A binder for this site on a bacterial toxin-antitoxin system protein has to cover a mostly helical surface where aromatic and aliphatic side chains lie among charged ones. The chemical problem is to bury the greasy patches without leaving the charges unpaired. Every structure and binding effect here is a computed estimate that only experiment could confirm.

Target: MKNKNNMKLYRVDKRLYDVGAEILPDTHYSQEFNKEDKGILEKILDDKKHILRTRKECLFLFNSLYHALIFFSKYGGYIYEVAPEKVFFRGDMNKLDNILDALRFCDEDYIDSFVNEYWKGGTHTFSPCYEYLSTKAKVIKLIDIKISQSDFKNELCSIGCIEQTPTYIRILKEQY

Starting 76-residue minibinder: MKVSEIEKGLKKIPSKSDLKEAADEIIFLEKEIEKVKDKKEKVDLYVLLRLAEDDFIVMAAVKFGMYDNAKELKNV

In silico complex, binder last:
């Protein structure tokens, strides 16, 4: 079996679930998106969407453990392999970052261009970071991560590497 | 040293030196972004910075045993 119905999808979620449980969109996460720059981003995206639901009403799923692991490393939580009930859209999260960059420059032409590219399914050519939008997903299994996020940060400190985060990675973190 | 090179089987496990080089690239890009005034050039540099940060994070995760080598990350 092949194609998108057999593609492994991953959810990074702060909530603890048993196998077989259903994950729904997180109302706390939706409320966080209503703050400041995140609220502006979602309003701009909602104004030009062609799907029936707002992004806040969806779950965001990765098709890549690589990107789920990156997200976990930054924000913590749990990584689940999931089976979605319905997938409405696939977008490239790199375009969200482009929109946030353009918002910082207050450049409406770049903003409009990147928003249109996102909804057309435009992709980063070298390293797309896909988000699959769904309404709910069933937990298949918990991915076995051998060390915690805090232990990971401690290991980085112990080898003399400084964790670097630019001020505009705010979509995935609460700092700018 | 990029995670894509590890995924292609060109490298197995990142060294401490590989991590330091990746961290230095991030620091270099952050400094370049501060110098640049052109908006299009800044956007391009921010893309490169985010890619460098992602590569560093996965490199470190593989090295610290958080998950198997990066080659398996594509298929899990």
């Amino acid at each position: 079996m092949k194609n998108k119905n057999n593609m492994k999808l991953y959810r990074v979620d702060k909530r603890l679930y048993d196998v077989g449980a259903e994950i729904l969109p997180d109302t706390h996460y939706s409320q966080e998106f209503n703050k400041e720059d995140k609220g502006i981003l979602e309003k701009i995206l909602d104004d030009k969407k062609h799907i029936l639901r707002t992004r806040k009403e969806c779950l965001f799923l990765f098709n890549s453990l690589y990107h789920a692991l990156i997200f976990f490393s930054k924000y913590g939580g749990y990584i689940y392999e999931v089976a979605p009930e319905k997938v409405f859209f696939r977008g490239d999260m790199n375009k969200l970052d482009n929109i946030l960059d353009a918002l910082r420059f207050c450049d409406e032409d770049y903003i409009d261009s990147f928003v249109n590219e996102y909804w057309k399914g435009g992709t980063h050519t070298f390293s797309p970071c896909y988000e699959y939008l769904s309404t709910k997903a069933k937990v298949i299994k918990l991915i076995d991560i051998k060390i915690s996020q805090s232990d990971f940060k401690n290991e980085l400190c112990s080898i003399g590497c400084i964790e670097q985060t630019p001020t505009y990675i705010r979509i995935l973190k609460e700092q700018y | 040293m990029k995670v894509s090179e590890i995924e292609k089987g060109l490298k197995k496990i990142p060294s401490k030196s590989d991590l330091k080089e990746a961290a230095d690239e991030i620091i270099f890009l952050e400094k370049e972004i501060e110098k640049v005034k052109d908006k299009k050039e800044k956007v391009d540099l921010y893309v490169l910075l985010r890619l460098a940060e992602d590569d560093f994070i996965v490199m470190a995760a593989v090295k610290f045993g958080m998950y198997d080598n990066a080659k398996e990350l594509k298929n899990v």

The binder meets the target mainly through its third helix and the loop that follows. Mutations are always in the binder, and each candidate is compared with the parent sequence, the best design up to that point.

The first candidate combines K39G and D44E in helix 3. K39 rests on target F105 and forms a salt bridge with target D107, while D44 has no lasting contact. The mutant should bind more avidly than the parent sequence, and replaces it. G39 only grazes target F105 and C106, and E44 stays unengaged. However, binder V43 trades target F105 for D101 and Y110, and binder L51 reaches target F126. The helix may seat better, though neither mutation can be credited alone.

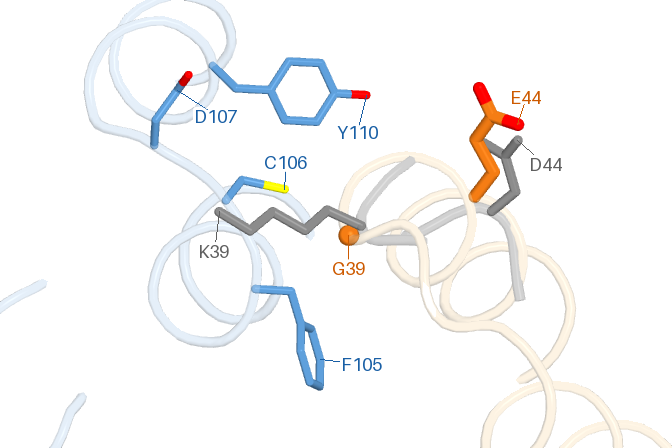
K39G and D44E near target F105, C106, D107 and Y110, with old side chains gray, new ones orange and target residues blue. These views use one predicted model apiece and draw its polar contacts as dashes; the discussion ignores those that don't recur across predictions.

Next come K16L and Y46D. Loop residue K16 brushes target I159, and Y46 in helix 3 lies against target D101 and F105. Predicted binding deteriorates. L16 finds no stable partner, and D46 loses F105 while placing its carboxylate beside that of D101. Repulsion and lost aromatic packing are plausible causes, despite new contacts from helix 2.

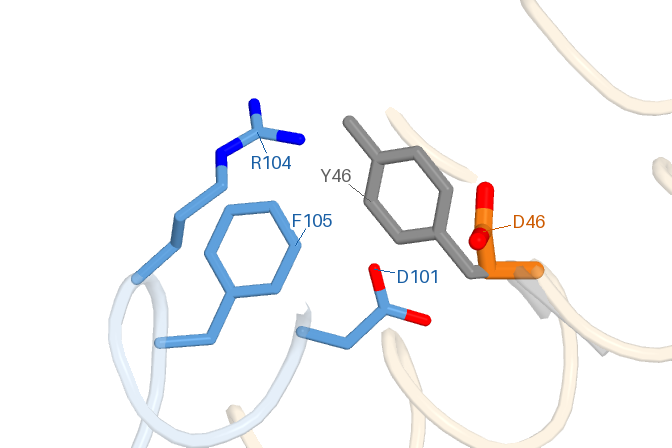
Y46D beside target D101, R104 and F105.

K42G and I57M both alter helix 3, where K42 leans on target F105 and I57 on target I70 and K74. With these in place, predicted binding falls sharply. No reliable complex emerges, so there are no new contacts to read. Glycine removes a packing side chain and may loosen the helix, while flexible methionine may fit less snugly than isoleucine.

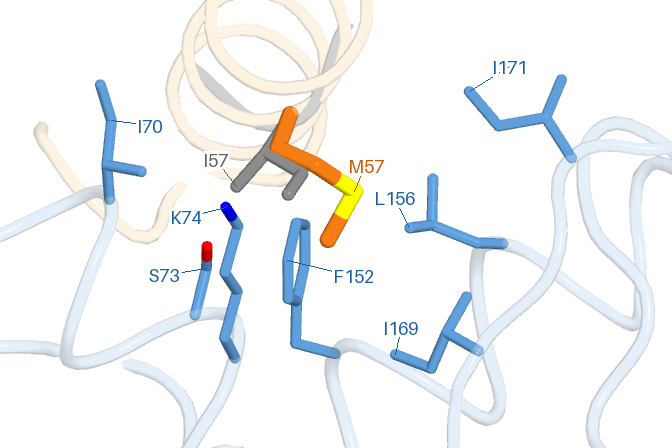
I57M among target I70, S73, K74, F152 and L156.

Another candidate pairs I57F with A61F, enlarging both that isoleucine and a helix 3 alanine that just reaches target L69 and F152. This mutant should bind less avidly than the parent sequence. F57 meets target K74, F152 and Y168, and F61 meets target L69, I70, S73 and F152. Yet binder M66 loses target L69 and its backbone hydrogen bond to target K146, and binder Y67 loses target I143. The rings probably crowd the loop out of position.

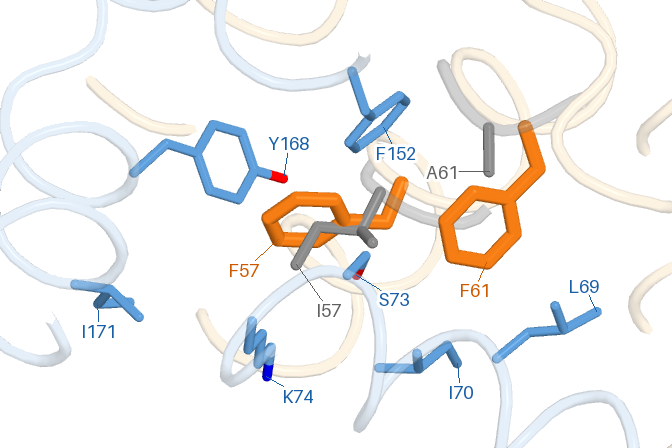
I57F and A61F with target L69, I70, S73, K74, F152 and Y168.

V43A shortens a helix 3 valine nestled among target D101, A102, Y110 and F114. Computed binding weakens. Alanine only skims target N98 and D101, which suggests that valine's branched side chain is needed to fill this partly aromatic pocket.

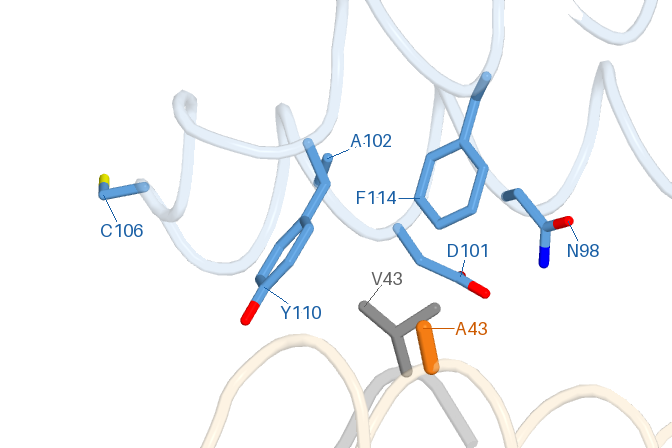
V43A amid target N98, D101, A102, Y110 and F114.

L19Y and M66I follow. L19 in helix 2 lightly touches target I159 and C161. Loop residue M66 sits among target L69, F72, I145, I147 and F152, and hydrogen bonds to the backbone of target K146. With both mutations in place, predicted binding falls. Y19 rests on I159, but I66 loses L69, F72 and the hydrogen bond. Methionine's long, unbranched chain likely reaches where isoleucine cannot, although Y19 may contribute to the loss.

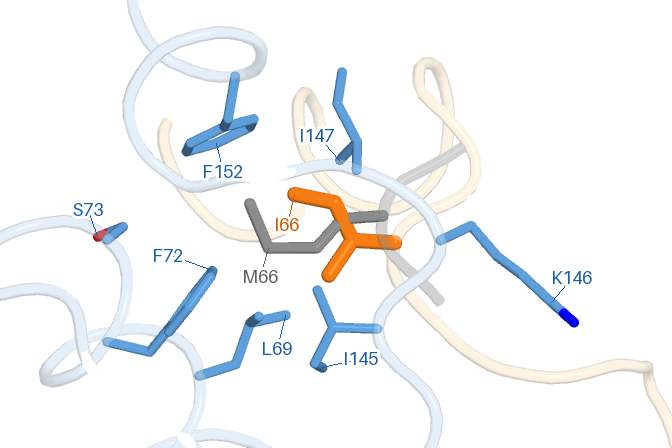
M66I with target L69, F72, I145, K146, I147 and F152.

I27K, K40L and V47Y arrive together. I27 in helix 2 has no regular partner, while in helix 3 K40 contacts target Y110 and V47 contacts target H124. The triple mutant should bind far less avidly than the parent sequence. It yields no trustworthy binding geometry. Tyrosine may be too bulky at 47, but the three effects cannot be separated.

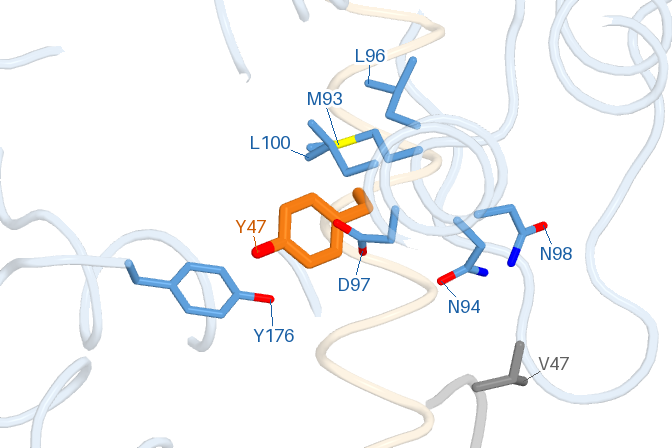
V47Y overlaid on the parent's pose, near target M93, N94, D97 and N98.

A23N changes a helix 2 alanine with no persistent target contact. Predicted binding holds about steady, and the parent sequence stays. N23 lies against target C161 and hydrogen bonds to its backbone, perhaps gaining only enough to repay the water that the amide sheds.

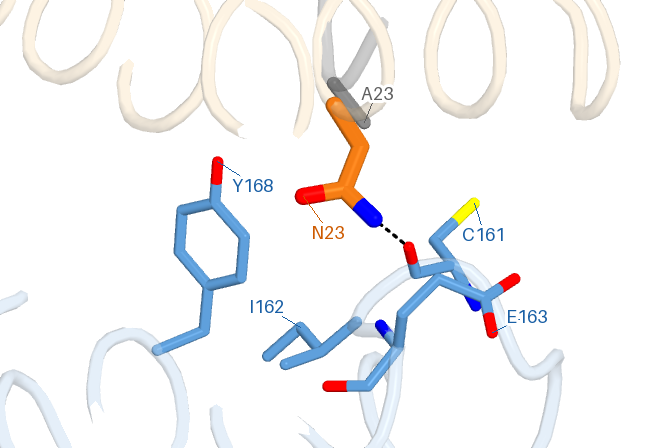
A23N near target C161, I162, E163 and Y168.

L49E puts a charge on a helix 3 leucine that only glances off target T167. With it in place, predicted binding falls steeply, and no dependable complex is modelled. So light a contact does not explain the loss. Leucine may instead support the binder's own fold, or this spot may be too buried for a carboxylate.

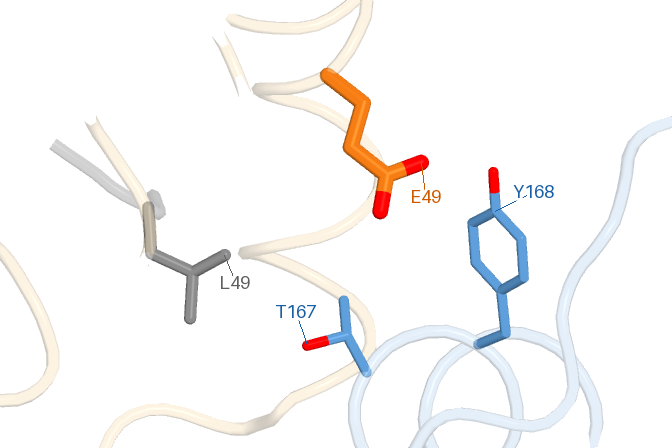
L49E overlaid on the parent's pose, beside target T167 and Y168.

I27N replaces the unengaged isoleucine in helix 2. The mutant should bind more avidly, and becomes the parent sequence. N27 hydrogen bonds to the backbone of target Q164, while binder L19, A23 and L51 gain contact with target I159, C161 and S127, respectively. A small amide seems to suit this exposed backbone and may draw helix 2 closer.

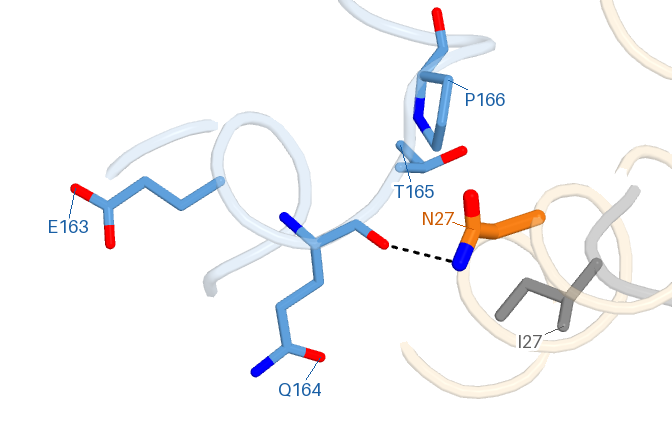
I27N alongside target E163, Q164, T165 and P166.

A23N returns in this new background, where A23 already touches target C161. Computed binding again holds roughly steady, so the mutation is not kept. N23 preserves that contact. Binder E44 gains hydrogen bonds to target Y110 and H124, while binder V47 and L51 lose target H124 and F126, changes that may cancel.

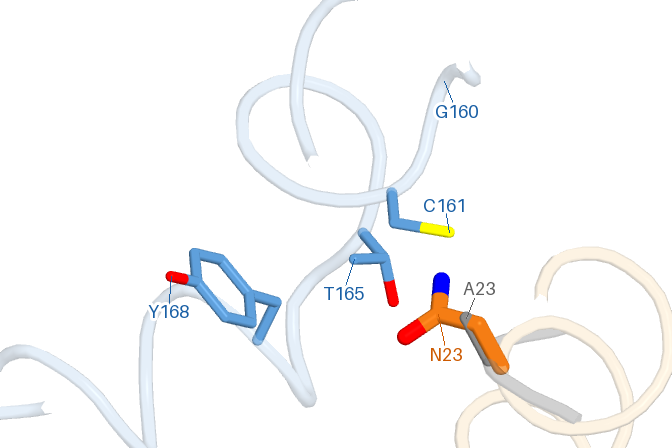
A23N with target G160, C161, T165 and Y168.

Y67D replaces the loop tyrosine covering target L65 and I143. With it in place, predicted binding falls. D67 touches target I145 instead, and binder N75 loses its contacts with target Y66 and S127. A short, charged side chain is probably poor cover for this hydrophobic patch.

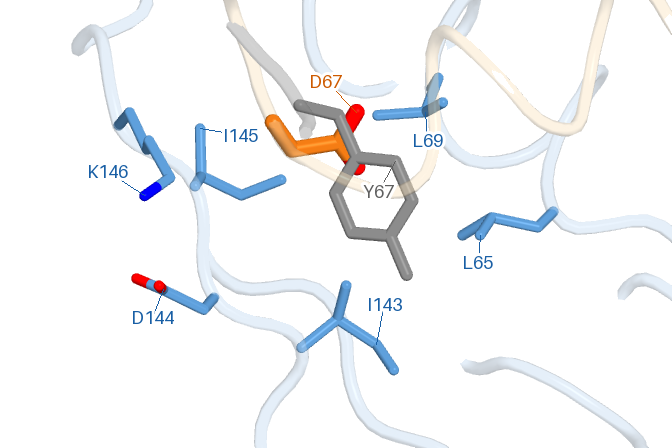
Y67D near target L65, L69, I143 and I145.

K40V changes the helix 3 lysine lying against target Y110. This mutant should bind less avidly than the parent sequence. V40 still touches Y110, but binder L19, A23 and L51 lose the contacts that came with I27N. The local contact offers no explanation, though valine's weaker helix preference could shift the pose.

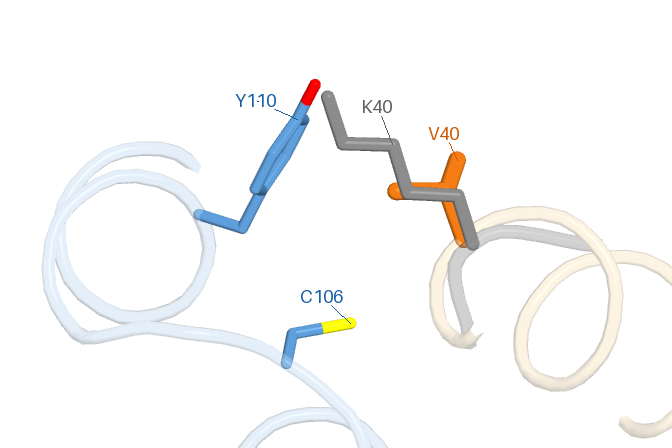
K40V beside target C106 and Y110.

L19Y now accompanies R50N. L19 rests on target I159, and R50 in helix 3 forms salt bridges with target D97 and D101. Predicted binding deteriorates. Y19 keeps I159, whereas N50 retains only a hydrogen bond to D97, and binder I57 and N75 also lose contacts. Leaving the acids without a positive partner is the likely cost, but L19Y is never tested alone.

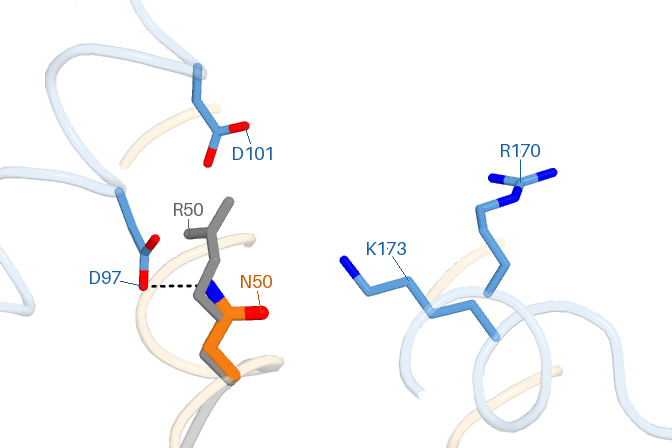
R50N with target D97, D101, R170 and K173.

A23N, V47L and D55A form the next candidate. A23 touches target C161, while in helix 3 V47 touches target H124 and D55 hydrogen bonds to target Y66. With these in place, predicted binding rises, and all three are kept. N23 stays on C161, L47 moves to target N94, A55 only brushes Y66, and binder E44 hydrogen bonds to target Y110. Since A23N alone changes little, the gain probably involves the other two. Leucine may fit better, or removing the aspartate may spare the cost of burying a charge.

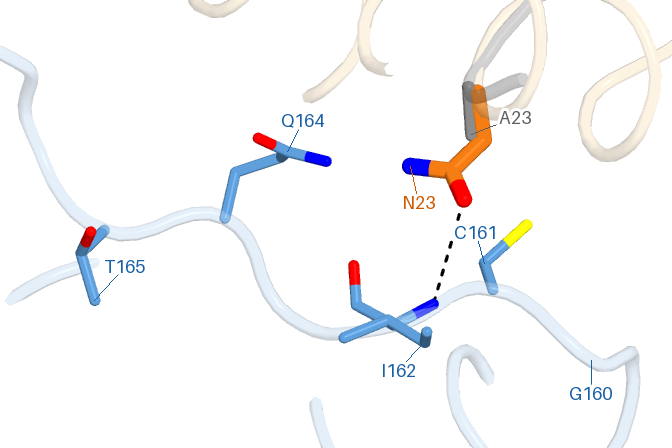
A23N near target G160, C161, I162, Q164 and T165.

This candidate is the best overall, with a confidently modelled interface and much better predicted binding than the start. It carries A23N, I27N, K39G, D44E, V47L and D55A.

Final sequence: MKVSEIEKGLKKIPSKSDLKEANDEINFLEKEIEKVKDGKEKVELYLLLRLAEDAFIVMAAVKFGMYDNAKELKNV

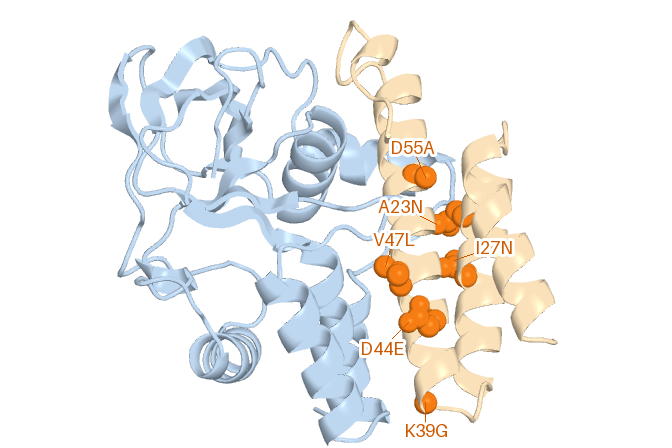
The final complex, with the target pale blue, the binder pale orange and side chains that differ from the start as orange spheres.

The predictions favor a binder that covers the hydrophobic patches with well-sized side chains. In helix 3, that means valine at 43 against target Y110 and F114, an aromatic at 46 over target F105, and isoleucine at 57 by target I70. Binder F56 and F64, never varied, cover the patch around target F152 and L156. The loop favors a long, unbranched hydrophobe at 66 and an aromatic at 67 over target L65 and I143.

Among polar positions, the predictions favor arginine at 50 facing target D97 and D101, lysine at 40, and a small amide at 27, although its hydrogen bond is not evident in the final model. Binder D54 pairs with target K74, and position 23 accepts alanine or asparagine. The changes to avoid are acids at 49, 67 and probably 46, a smaller residue at 43, and paired bulky rings at 57 and 61, whose added contacts appear to come at the loop's expense.